# Mutations in an antibody Fv modelled against a DUF3052 family protein

The binder covered the N-terminal strand of its target, a DUF3052 family protein from Actinomycetes, together with one face of the following helix. The strand and a nearby tryptophan offered nonpolar side chains, whereas the helix mixed small residues with charged ones. All structures and binding outcomes were predicted by computer, and none was measured.

Target sequence: MVAFHREYARLAGEAAGLVEDLADHAALWIAWPRRAAGHVSDITENGLREVFLPLGVVDVKVAALGEDWSGLKFVRRKENRTENRKENRTENQKEKRRS

Starting Fv: VH: EVQLVESGGGLVQPGGSLRLSCAASGFTVSNRLMNWVRQAPGKGLEWVGEIEAKLPKSTTHYAESVKGRFTISRDDSKNSLYLQMNSLKTEDTAVYYCARIRSPDVIVSDGYYGEDPWGQGTTVTVSS VL: DIVMTQTPLSLSVTPGQPASISCKSSQSLELIPGYSSLNWVLQKPGQSPQRLIYEASKRDSGVPDRFSGSGSGTDFTLKISRVEAEDVGVYYCMQTRSYLTFGQGTKLEIK

Backbone model:
Amino acid sequence: MVAFHREYARLAGEAAGLVEDLADHAALWIAWPRRAAGHVSDITENGLREVFLPLGVVDVKVAALGEDWSGLKFVRRKENRTENRKENRTENQKEKRRS
Amino acid sequence: EVQLVESGGGLVQPGGSLRLSCAASGFTVSNRLMNWVRQAPGKGLEWVGEIEAKLPKSTTHYAESVKGRFTISRDDSKNSLYLQMNSLKTEDTAVYYCARIRSPDVIVSDGYYGEDPWGQGTTVTVSS
Amino acid sequence: DIVMTQTPLSLSVTPGQPASISCKSSQSLELIPGYSSLNWVLQKPGQSPQRLIYEASKRDSGVPDRFSGSGSGTDFTLKISRVEAEDVGVYYCMQTRSYLTFGQGTKLEIK
Repeated sequence: MVAFHREYARLAGEAAGLVEDLADHAALWIAWPRRAAGHVSDITENGLREVFLPLGVVDVKVAALGEDWSGLKFVRRKENRTENRKENRTENQKEKRRS
Repeated sequence: EVQLVESGGGLVQPGGSLRLSCAASGFTVSNRLMNWVRQAPGKGLEWVGEIEAKLPKSTTHYAESVKGRFTISRDDSKNSLYLQMNSLKTEDTAVYYCARIRSPDVIVSDGYYGEDPWGQGTTVTVSS
Repeated sequence: DIVMTQTPLSLSVTPGQPASISCKSSQSLELIPGYSSLNWVLQKPGQSPQRLIYEASKRDSGVPDRFSGSGSGTDFTLKISRVEAEDVGVYYCMQTRSYLTFGQGTKLEIK
């Protein structure tokens, strides 16, 4: 999932919905105008963390997304994934793999 | 299933007030940009206003035709959106829809943020 | 405000024939190069509006491939390759770049 943002206010308004729709094992890339390419934006790497970290995701990578975009990759924190609420898996599957 | 259900419409005199409700299921209203859109009898669709997600700030914006008279709010405990309409005019007669309409700033490569659900609408008639 | 202008406002089509609807915006809807914040919405008789096309050309899930959107910037087109009876209703273009504005609507009828 890649979301492109130019303005901090719009980003902040969309962030919770993006995380709510994020599959447990999927990555969310947030792209913003790349300053190295001469673009101007009120979005910063730390600004993205301020918006997204409280929503239960963590940043894992920074990269350029082409010539015009900077990107910050978020993944859902392990404790916030739906599978942490599931019942225990059967012991038979785990024990069979030891043989 | 994502669903929006409006209620609270009715007949009201000019200058009166009415509060519309929109109950949501299948998603958390406070996480989303939410809109009210109306349609006068035999006319096209007209945007009324929006309320932004709760975090970090629940800012509202309104069409010029309703600014100062209408107020959008939500109740997180009921997962519901409200439209308070004051100083109603005959030109406010319409079917009112609540809708979750996708942000213009989001490009989703795999389509996960693809639904724009609308409610069934609730009818407001402002007549003397 | 971004003004959206649709043409035609009414369209009567023989079943199986193509239909074409034009939408023009007063300002560019291109926020990111190659992406226009333009949607096509259908309101069938007695129903709520539903989105058919987003980002000018992308079909929603369940929308038949006889519907296609094209255009960028300020000029957009919705085409239906073969009109069917279930396609009757009012078609709106809707911009989402700056709040929401709608075209006047195009009523599609079967001849």

Binder residues are labelled HC (heavy chain) or LC (light chain) and numbered sequentially along each chain, and residues without either label belong to the target. Each mutant was built on and compared with the template, the best design up to that point.

## 1. HC D105→F

HC D105, in CDR-H3, lay against R10 of the target helix and formed a salt bridge with it. In the HC D105→F mutant, predicted binding was preserved, and the template was kept. The pose shifted, and the phenylalanine only grazed A3 and F4. The salt bridge therefore seemed dispensable, although an aromatic ring alone brought no advantage.

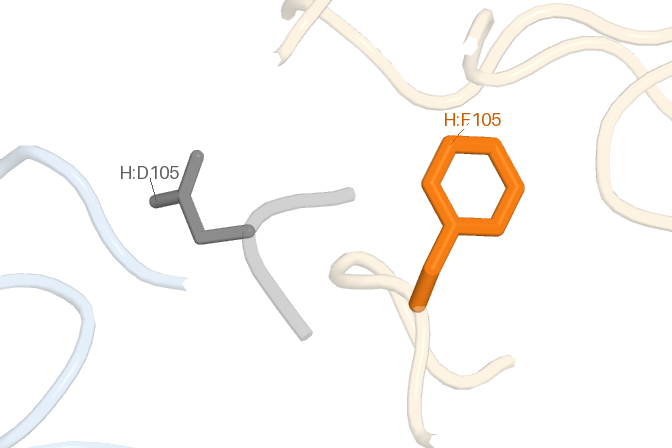
HC D105→F, with the old binder overlaid on the new pose and no target residue near enough to draw; close-ups show old side chains in gray, new ones in orange and target residues in blue. Only one of the repeated predictions is pictured each time, with dashes for its possible hydrogen bonds; the text counts only contacts that most of the models share.

## 2. HC Y113→H

HC Y113, in CDR-H3, made marginal contact with G17 and D21. Carrying HC Y113→H, the binder was predicted to attach about as firmly, and the mutation was not retained. The histidine had no persistent target contact, while HC R102 gained a salt bridge with D21. The tyrosine had probably contributed little in this template.

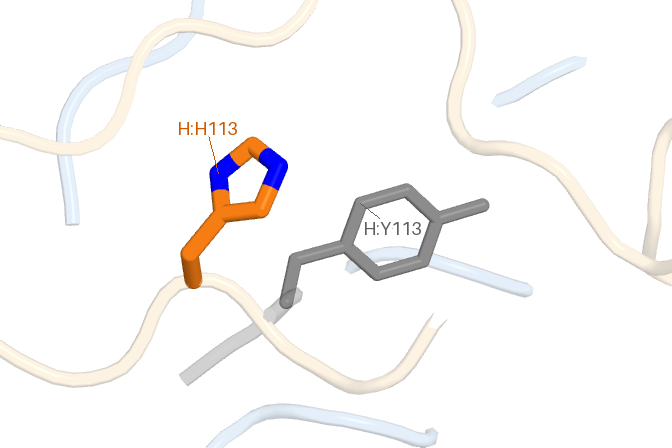
HC Y113→H, with the old binder overlaid on the new pose and no target residue in range.

## 3. LC L31→W

LC L31, in CDR-L1, only brushed R6. With LC L31→W present, the modelled hold on the target stayed about the same, and the template stood. The tryptophan rested against F4 and R6 in a shifted pose. The rearrangement may have offset whatever the larger contact surface offered.

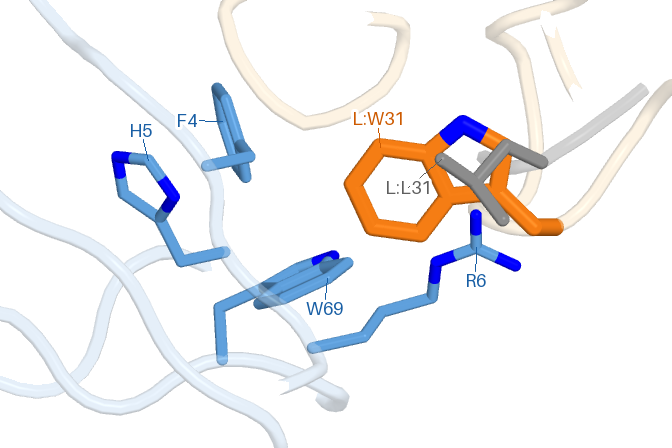
LC L31→W with target F4, H5, R6 and W69.

## 4. HC P56→S

HC P56, in CDR-H2, sat against A12 on the helix. Introduced into this binder, HC P56→S was a predicted improvement for binding and was carried forward. The serine hydrogen-bonded to the backbone of G13. Elsewhere, HC R102 gained a salt bridge with D21, and HC V106 lost contact with L18. Glycine leaves the helix backbone accessible, which plausibly suited a small polar partner, and removing proline may also have relaxed the loop.

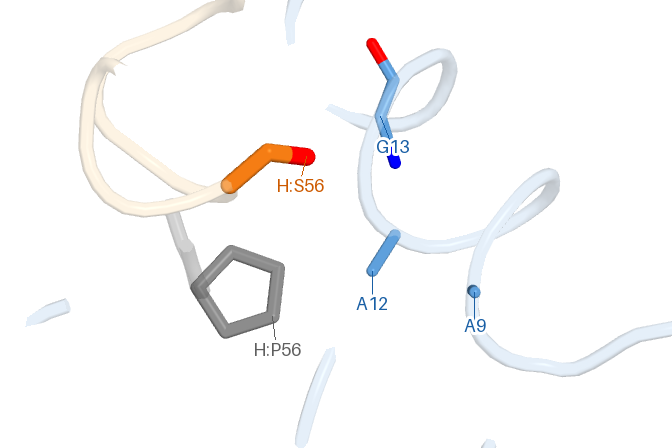
HC P56→S with target A9, A12 and G13.

## 5. HC D105→Y

In the new template, HC D105 contacted and hydrogen-bonded to H5 while keeping its salt bridge with R10. Variant HC D105→Y behaved as an improved binder in the prediction and became the template. The tyrosine lay against H5 and R10 and hydrogen-bonded to R10. Main-chain hydrogen bonds also joined HC Y105 to F4 and HC I107 to V2.

This strand-like pairing of CDR-H3 with the target probably helped. Phenylalanine had brought no gain here, suggesting a role for the hydroxyl, although it had been tested on an earlier template.

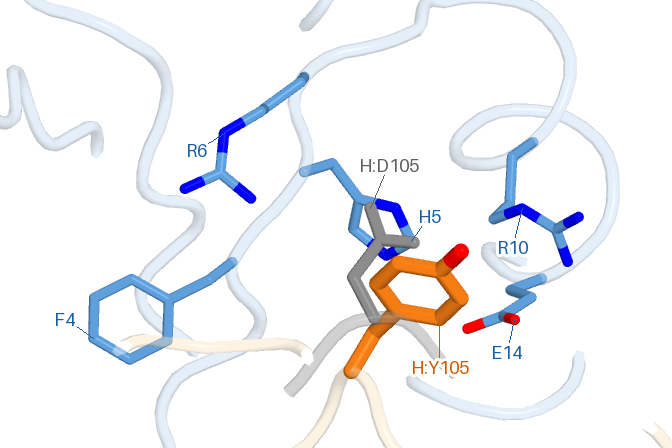
HC D105→Y with target F4, H5, R6, R10 and E14.

## 6. HC R100→N

HC R100, at the base of CDR-H3, scarcely reached D21. Computed binding after HC R100→N was much weaker, and the mutant was discarded. The asparagine made no lasting target contact, the pose shifted, and HC V106 regained L18. So slight an original contact did not explain so large a loss. The arginine may have supported the loop or supplied positive charge near the acidic end of the helix.

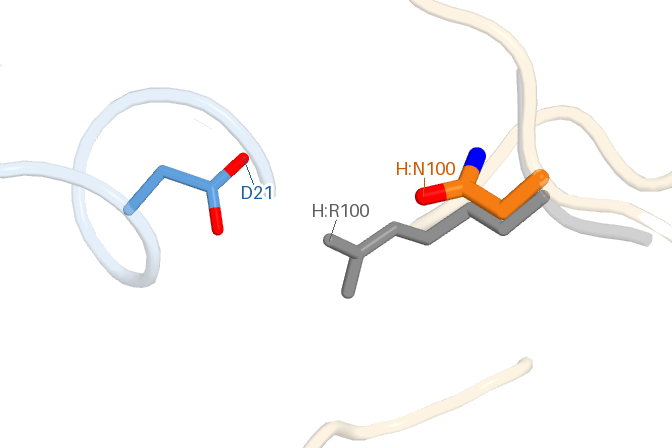
HC R100→N with target D21.

## 7. HC I107→V

HC I107, in CDR-H3, leaned on F4 and shared a main-chain hydrogen bond with V2. The HC I107→V mutant preserved predicted binding and left the template in place. Valine kept both interactions, so a slightly smaller branched, nonpolar side chain appeared sufficient.

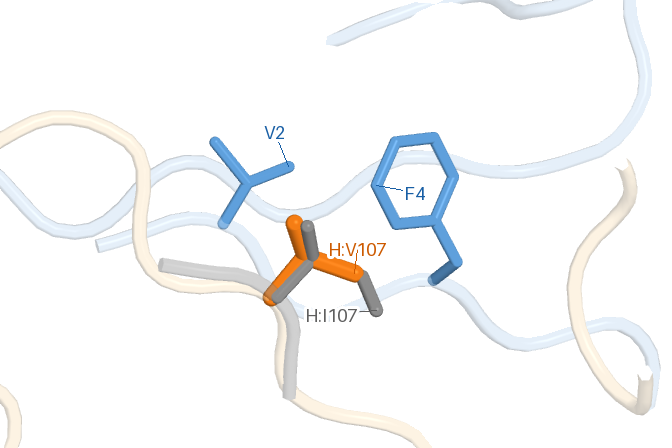
HC I107→V with target V2 and F4.

## 8. HC S103→R

HC S103, in CDR-H3, hydrogen-bonded to E14. With HC S103→R, the binder was expected to attach with similar firmness, and serine was retained. The arginine lost that bond and approached the like-charged R10, and both main-chain bonds to the target strand disappeared. Gains elsewhere may have compensated: HC N31 and HC S56 bonded to the backbone at G17 and G13, respectively, and HC V106 met A3.

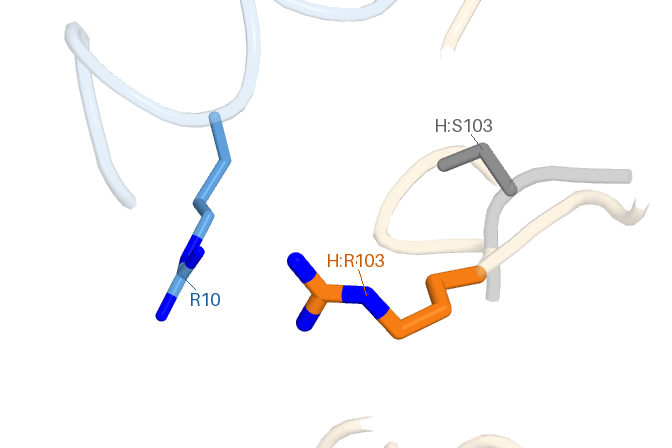
HC S103→R with target R10, the old binder overlaid on the new pose.

## 9. HC R32→H and HC Y105→F

HC R32, in CDR-H1, covered G17 and formed salt bridges with E20 and D21. HC Y105 paired with the F4 backbone, contacted H5 and R10, and hydrogen-bonded to R10. With HC R32→H and HC Y105→F present, the predicted hold loosened greatly, and the pair was rejected.

In the shifted pose, the histidine touched G17 and hydrogen-bonded to E20, while the phenylalanine moved to L11 and E14. HC I107 lost both V2 and F4. New bonds formed along the helix, including a salt bridge from HC E50 to R10. Release of the strand was a plausible cause of the loss, but this mutant could not separate the two mutations.

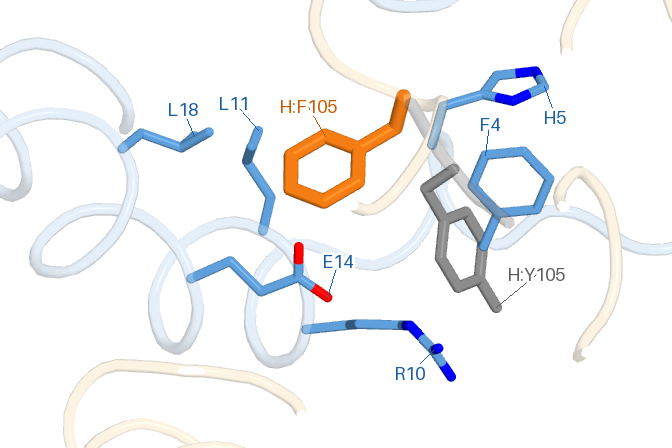
HC Y105→F with target F4, H5, R10, L11, E14 and L18.

## 10. LC S37→A

LC S37, in CDR-L1, had no stable contact with the target. LC S37→A was an improvement for modelled binding and entered the template. Alanine likewise stayed clear of the target. HC V106 gained contact with L18, while hydrogen bonds from HC T28 to E20 and from HC Y105 to R10 were lost. These changes did not account for the gain, which may have arisen indirectly through loop packing.

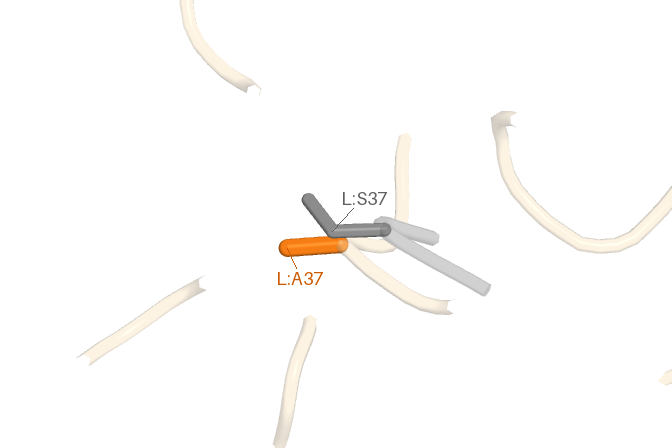
LC S37→A, with no target residue near enough to draw.

## 11. HC N31→M

HC N31, in CDR-H1, rested on A16 and hydrogen-bonded to E20. Variant HC N31→M was modelled as a severely compromised binder and was dropped. Methionine kept the A16 contact but lost the bond, and the pose shifted, although HC T28 regained its bond to E20. A short amide able to donate a hydrogen bond probably suited this carboxylate better than a long nonpolar chain.

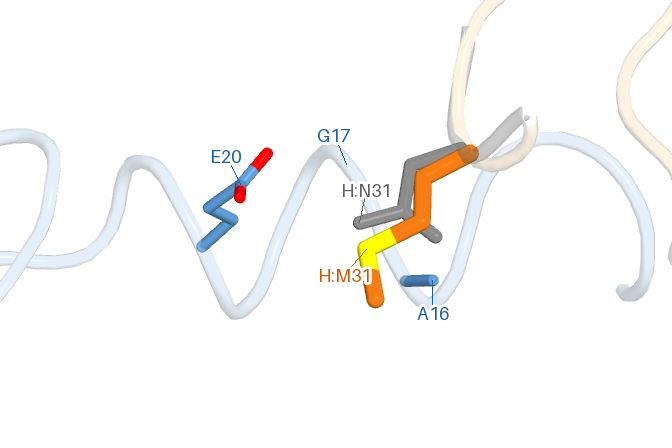
HC N31→M with target A16, G17 and E20, the old binder overlaid on the new pose.

## 12. LC R97→Y

LC R97, in CDR-L3, lacked any consistent target contact. Predicted binding after LC R97→Y was about the same, and the template was unchanged. The tyrosine just reached R10, and HC L55 gained contacts with target A16 and target L55. The mutated position seemed too peripheral for this exchange to matter.

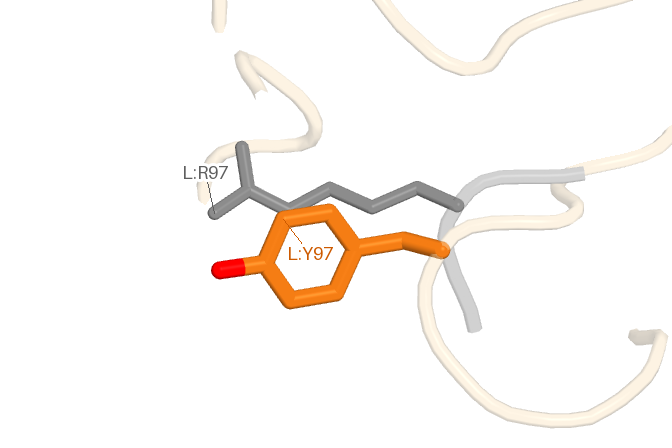
LC R97→Y, with no target residue in range.

## 13. HC Y105→F and LC I32→F

HC Y105 paired with the F4 backbone and lay against F4, H5 and R10, while LC I32, in CDR-L1, contacted F4 and W69. In the mutant combining HC Y105→F with LC I32→F, predicted binding was diminished, and neither was kept.

The pose shifted, and LC F32 reached E7 and P33 as well as F4 and W69. HC F105 retained only R10, HC V106 left M1, and HC T28 bonded to E20. Neither mutation was isolated, but the backbone bond to F4 was again absent with phenylalanine at HC position 105, which may have outweighed the added light-chain contacts.

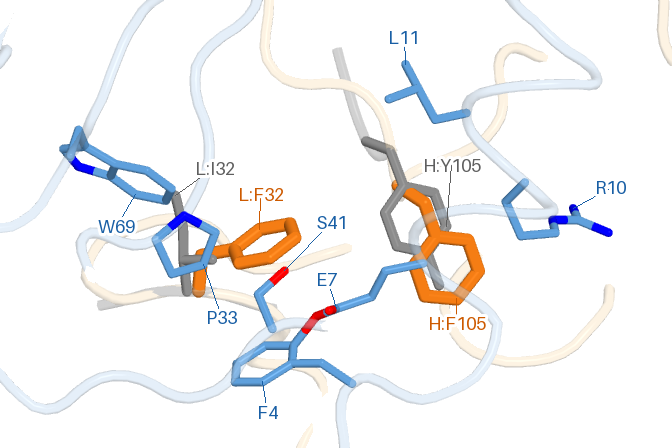
HC Y105→F and LC I32→F with target residues including F4, E7, R10, P33 and W69, the old binder overlaid on the new pose.

## 14. HC Y105→G and HC I107→L

HC Y105 and HC I107 bonded to the strand backbone at F4 and V2, respectively. Both leaned on F4, and the tyrosine also covered H5 and R10. Carrying HC Y105→G and HC I107→L, the binder was predicted to attach less firmly, and the template stood.

Glycine made only glancing contacts, and in the shifted pose the leucine's backbone bonded to F4 instead of V2. HC V106 lost M1 and L18, while new helix contacts included a salt bridge from HC R102 to E14. Loss of the ring and the altered strand register were both possible causes, and either mutation could have contributed.

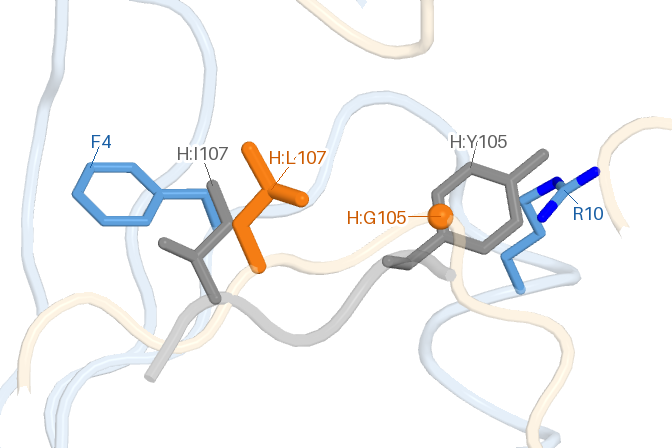
HC Y105→G and HC I107→L with target F4 and R10, the old binder overlaid on the new pose.

## 15. HC R32→H

HC R32 lay against G17 and E20 and formed salt bridges with E20 and D21. With HC R32→H alone, the computed hold on the target was maintained, and the template was kept. Histidine contacted G17 and hydrogen-bonded to E20. Its neighbours apparently compensated for the missing charge, as HC R100 formed a salt bridge with D21 and HC T28 bonded to E20. This pointed to HC Y105→F, or the combination, as the liability in mutant 9, although the templates differed.

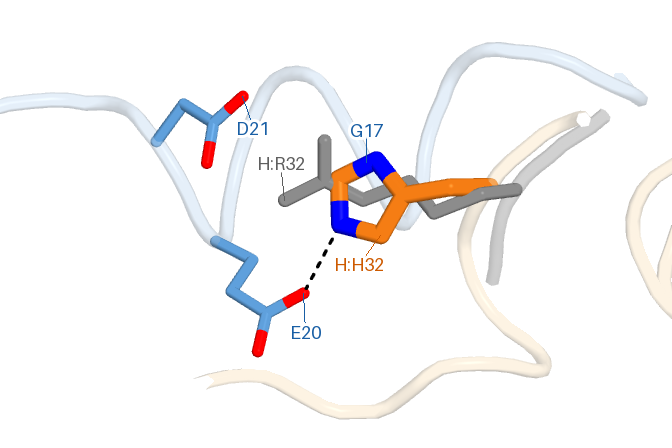
HC R32→H with target G17, E20 and D21.

## 16. HC S56→P

By this stage, HC S56 only skimmed A9 and G13. The reversion HC S56→P was a major setback for predicted binding, and serine stayed. Proline made no sustained target contact, and HC Y105 lost its contact with H5. The result agreed with mutant 4, but because serine's bond to G13 was absent from this template, proline's constraint on the loop seemed the likelier explanation.

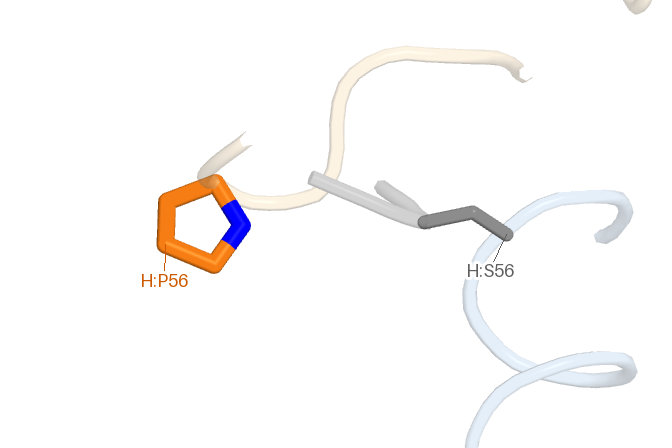
HC S56→P, with the old binder overlaid on the new pose and no target residue in range.

## 17. HC F27→K

HC F27, in CDR-H1, made only faint contact with E20. Variant HC F27→K behaved as a far poorer binder in the prediction and was rejected. Salt bridges formed from the lysine and HC R100 to D21 and from HC E52 to R10, but the pose shifted and HC Y105 no longer rested on R10. A phenylalanine here commonly supports CDR-H1 from within, so its loss may have cost more than the charge pairs returned.

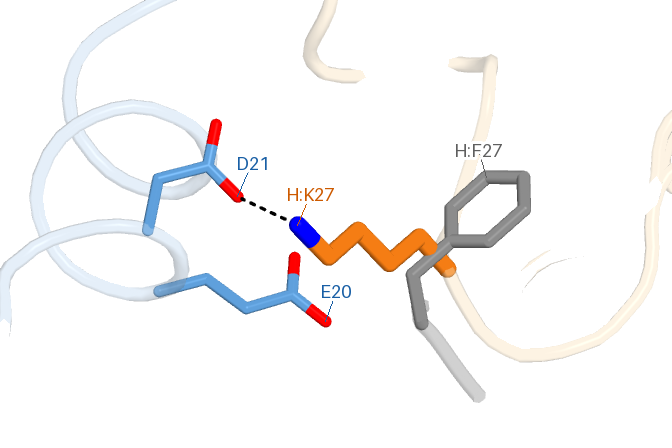
HC F27→K with target E20 and D21.

## 18. HC R32→H and HC Y112→N

HC R32 covered G17 and formed salt bridges with E20 and D21, whereas HC Y112, in CDR-H3, had no persistent target contact. Predicted binding after HC R32→H and HC Y112→N was stronger, and both were adopted.

As in mutant 15, histidine contacted G17 and bonded to E20, HC T28 bonded to E20, and HC R100 paired with D21. HC L55 gained G13, while HC V106 lost L18 and LC I32 lost W69. Because HC R32→H alone had been neutral on the same template, the gain appeared to require HC Y112→N, alone or in combination. The asparagine did not engage the target, so its effect was presumably indirect.

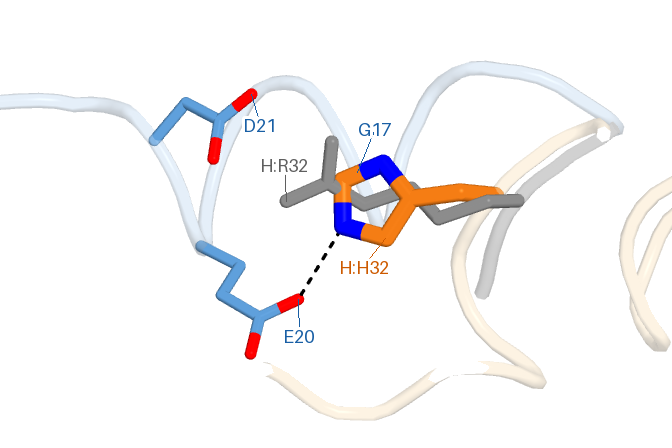
HC R32→H with target G17, E20 and D21.

## The final design and the target's preferences

Mutant 18 was the best design overall, with a confidently modelled interface and far better predicted binding than the starting Fv. It carried HC R32→H, HC P56→S, HC D105→Y, HC Y112→N and LC S37→A.

Final Fv: VH: EVQLVESGGGLVQPGGSLRLSCAASGFTVSNHLMNWVRQAPGKGLEWVGEIEAKLSKSTTHYAESVKGRFTISRDDSKNSLYLQMNSLKTEDTAVYYCARIRSPYVIVSDGNYGEDPWGQGTTVTVSS VL: DIVMTQTPLSLSVTPGQPASISCKSSQSLELIPGYSALNWVLQKPGQSPQRLIYEASKRDSGVPDRFSGSGSGTDFTLKISRVEAEDVGVYYCMQTRSYLTFGQGTKLEIK

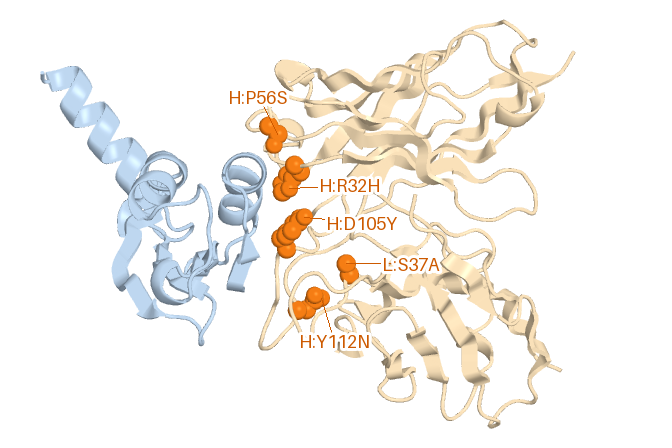
The final complex, with the target in pale blue, the binder in pale orange and side chains that differ from the start as orange spheres.

Along the target strand, the predictions favored main-chain pairing by CDR-H3, with nonpolar cover from HC V106 on M1 and from HC I107 and LC I32 on F4. Tyrosine was the preferred residue tested at HC position 105, where it spanned H5 and R10, and either isoleucine or valine served at HC position 107.

Along the helix, they favored hydrogen-bonding side chains around E20, supplied by HC T28, HC N31 and HC H32, with the positive charge of HC R100 beside D21 and a small serine at HC position 56. HC S103 bonded to E14 but tolerated replacement by arginine.

The predictions disfavored proline at HC position 56, methionine in place of HC N31, lysine in place of HC F27, asparagine in place of HC R100, and every double mutant that removed HC Y105. Extra salt bridges or larger rings did not reliably help. The favored designs held the strand and helix together without a shift in pose, and some of their gains involved residues that made no direct contact with the target.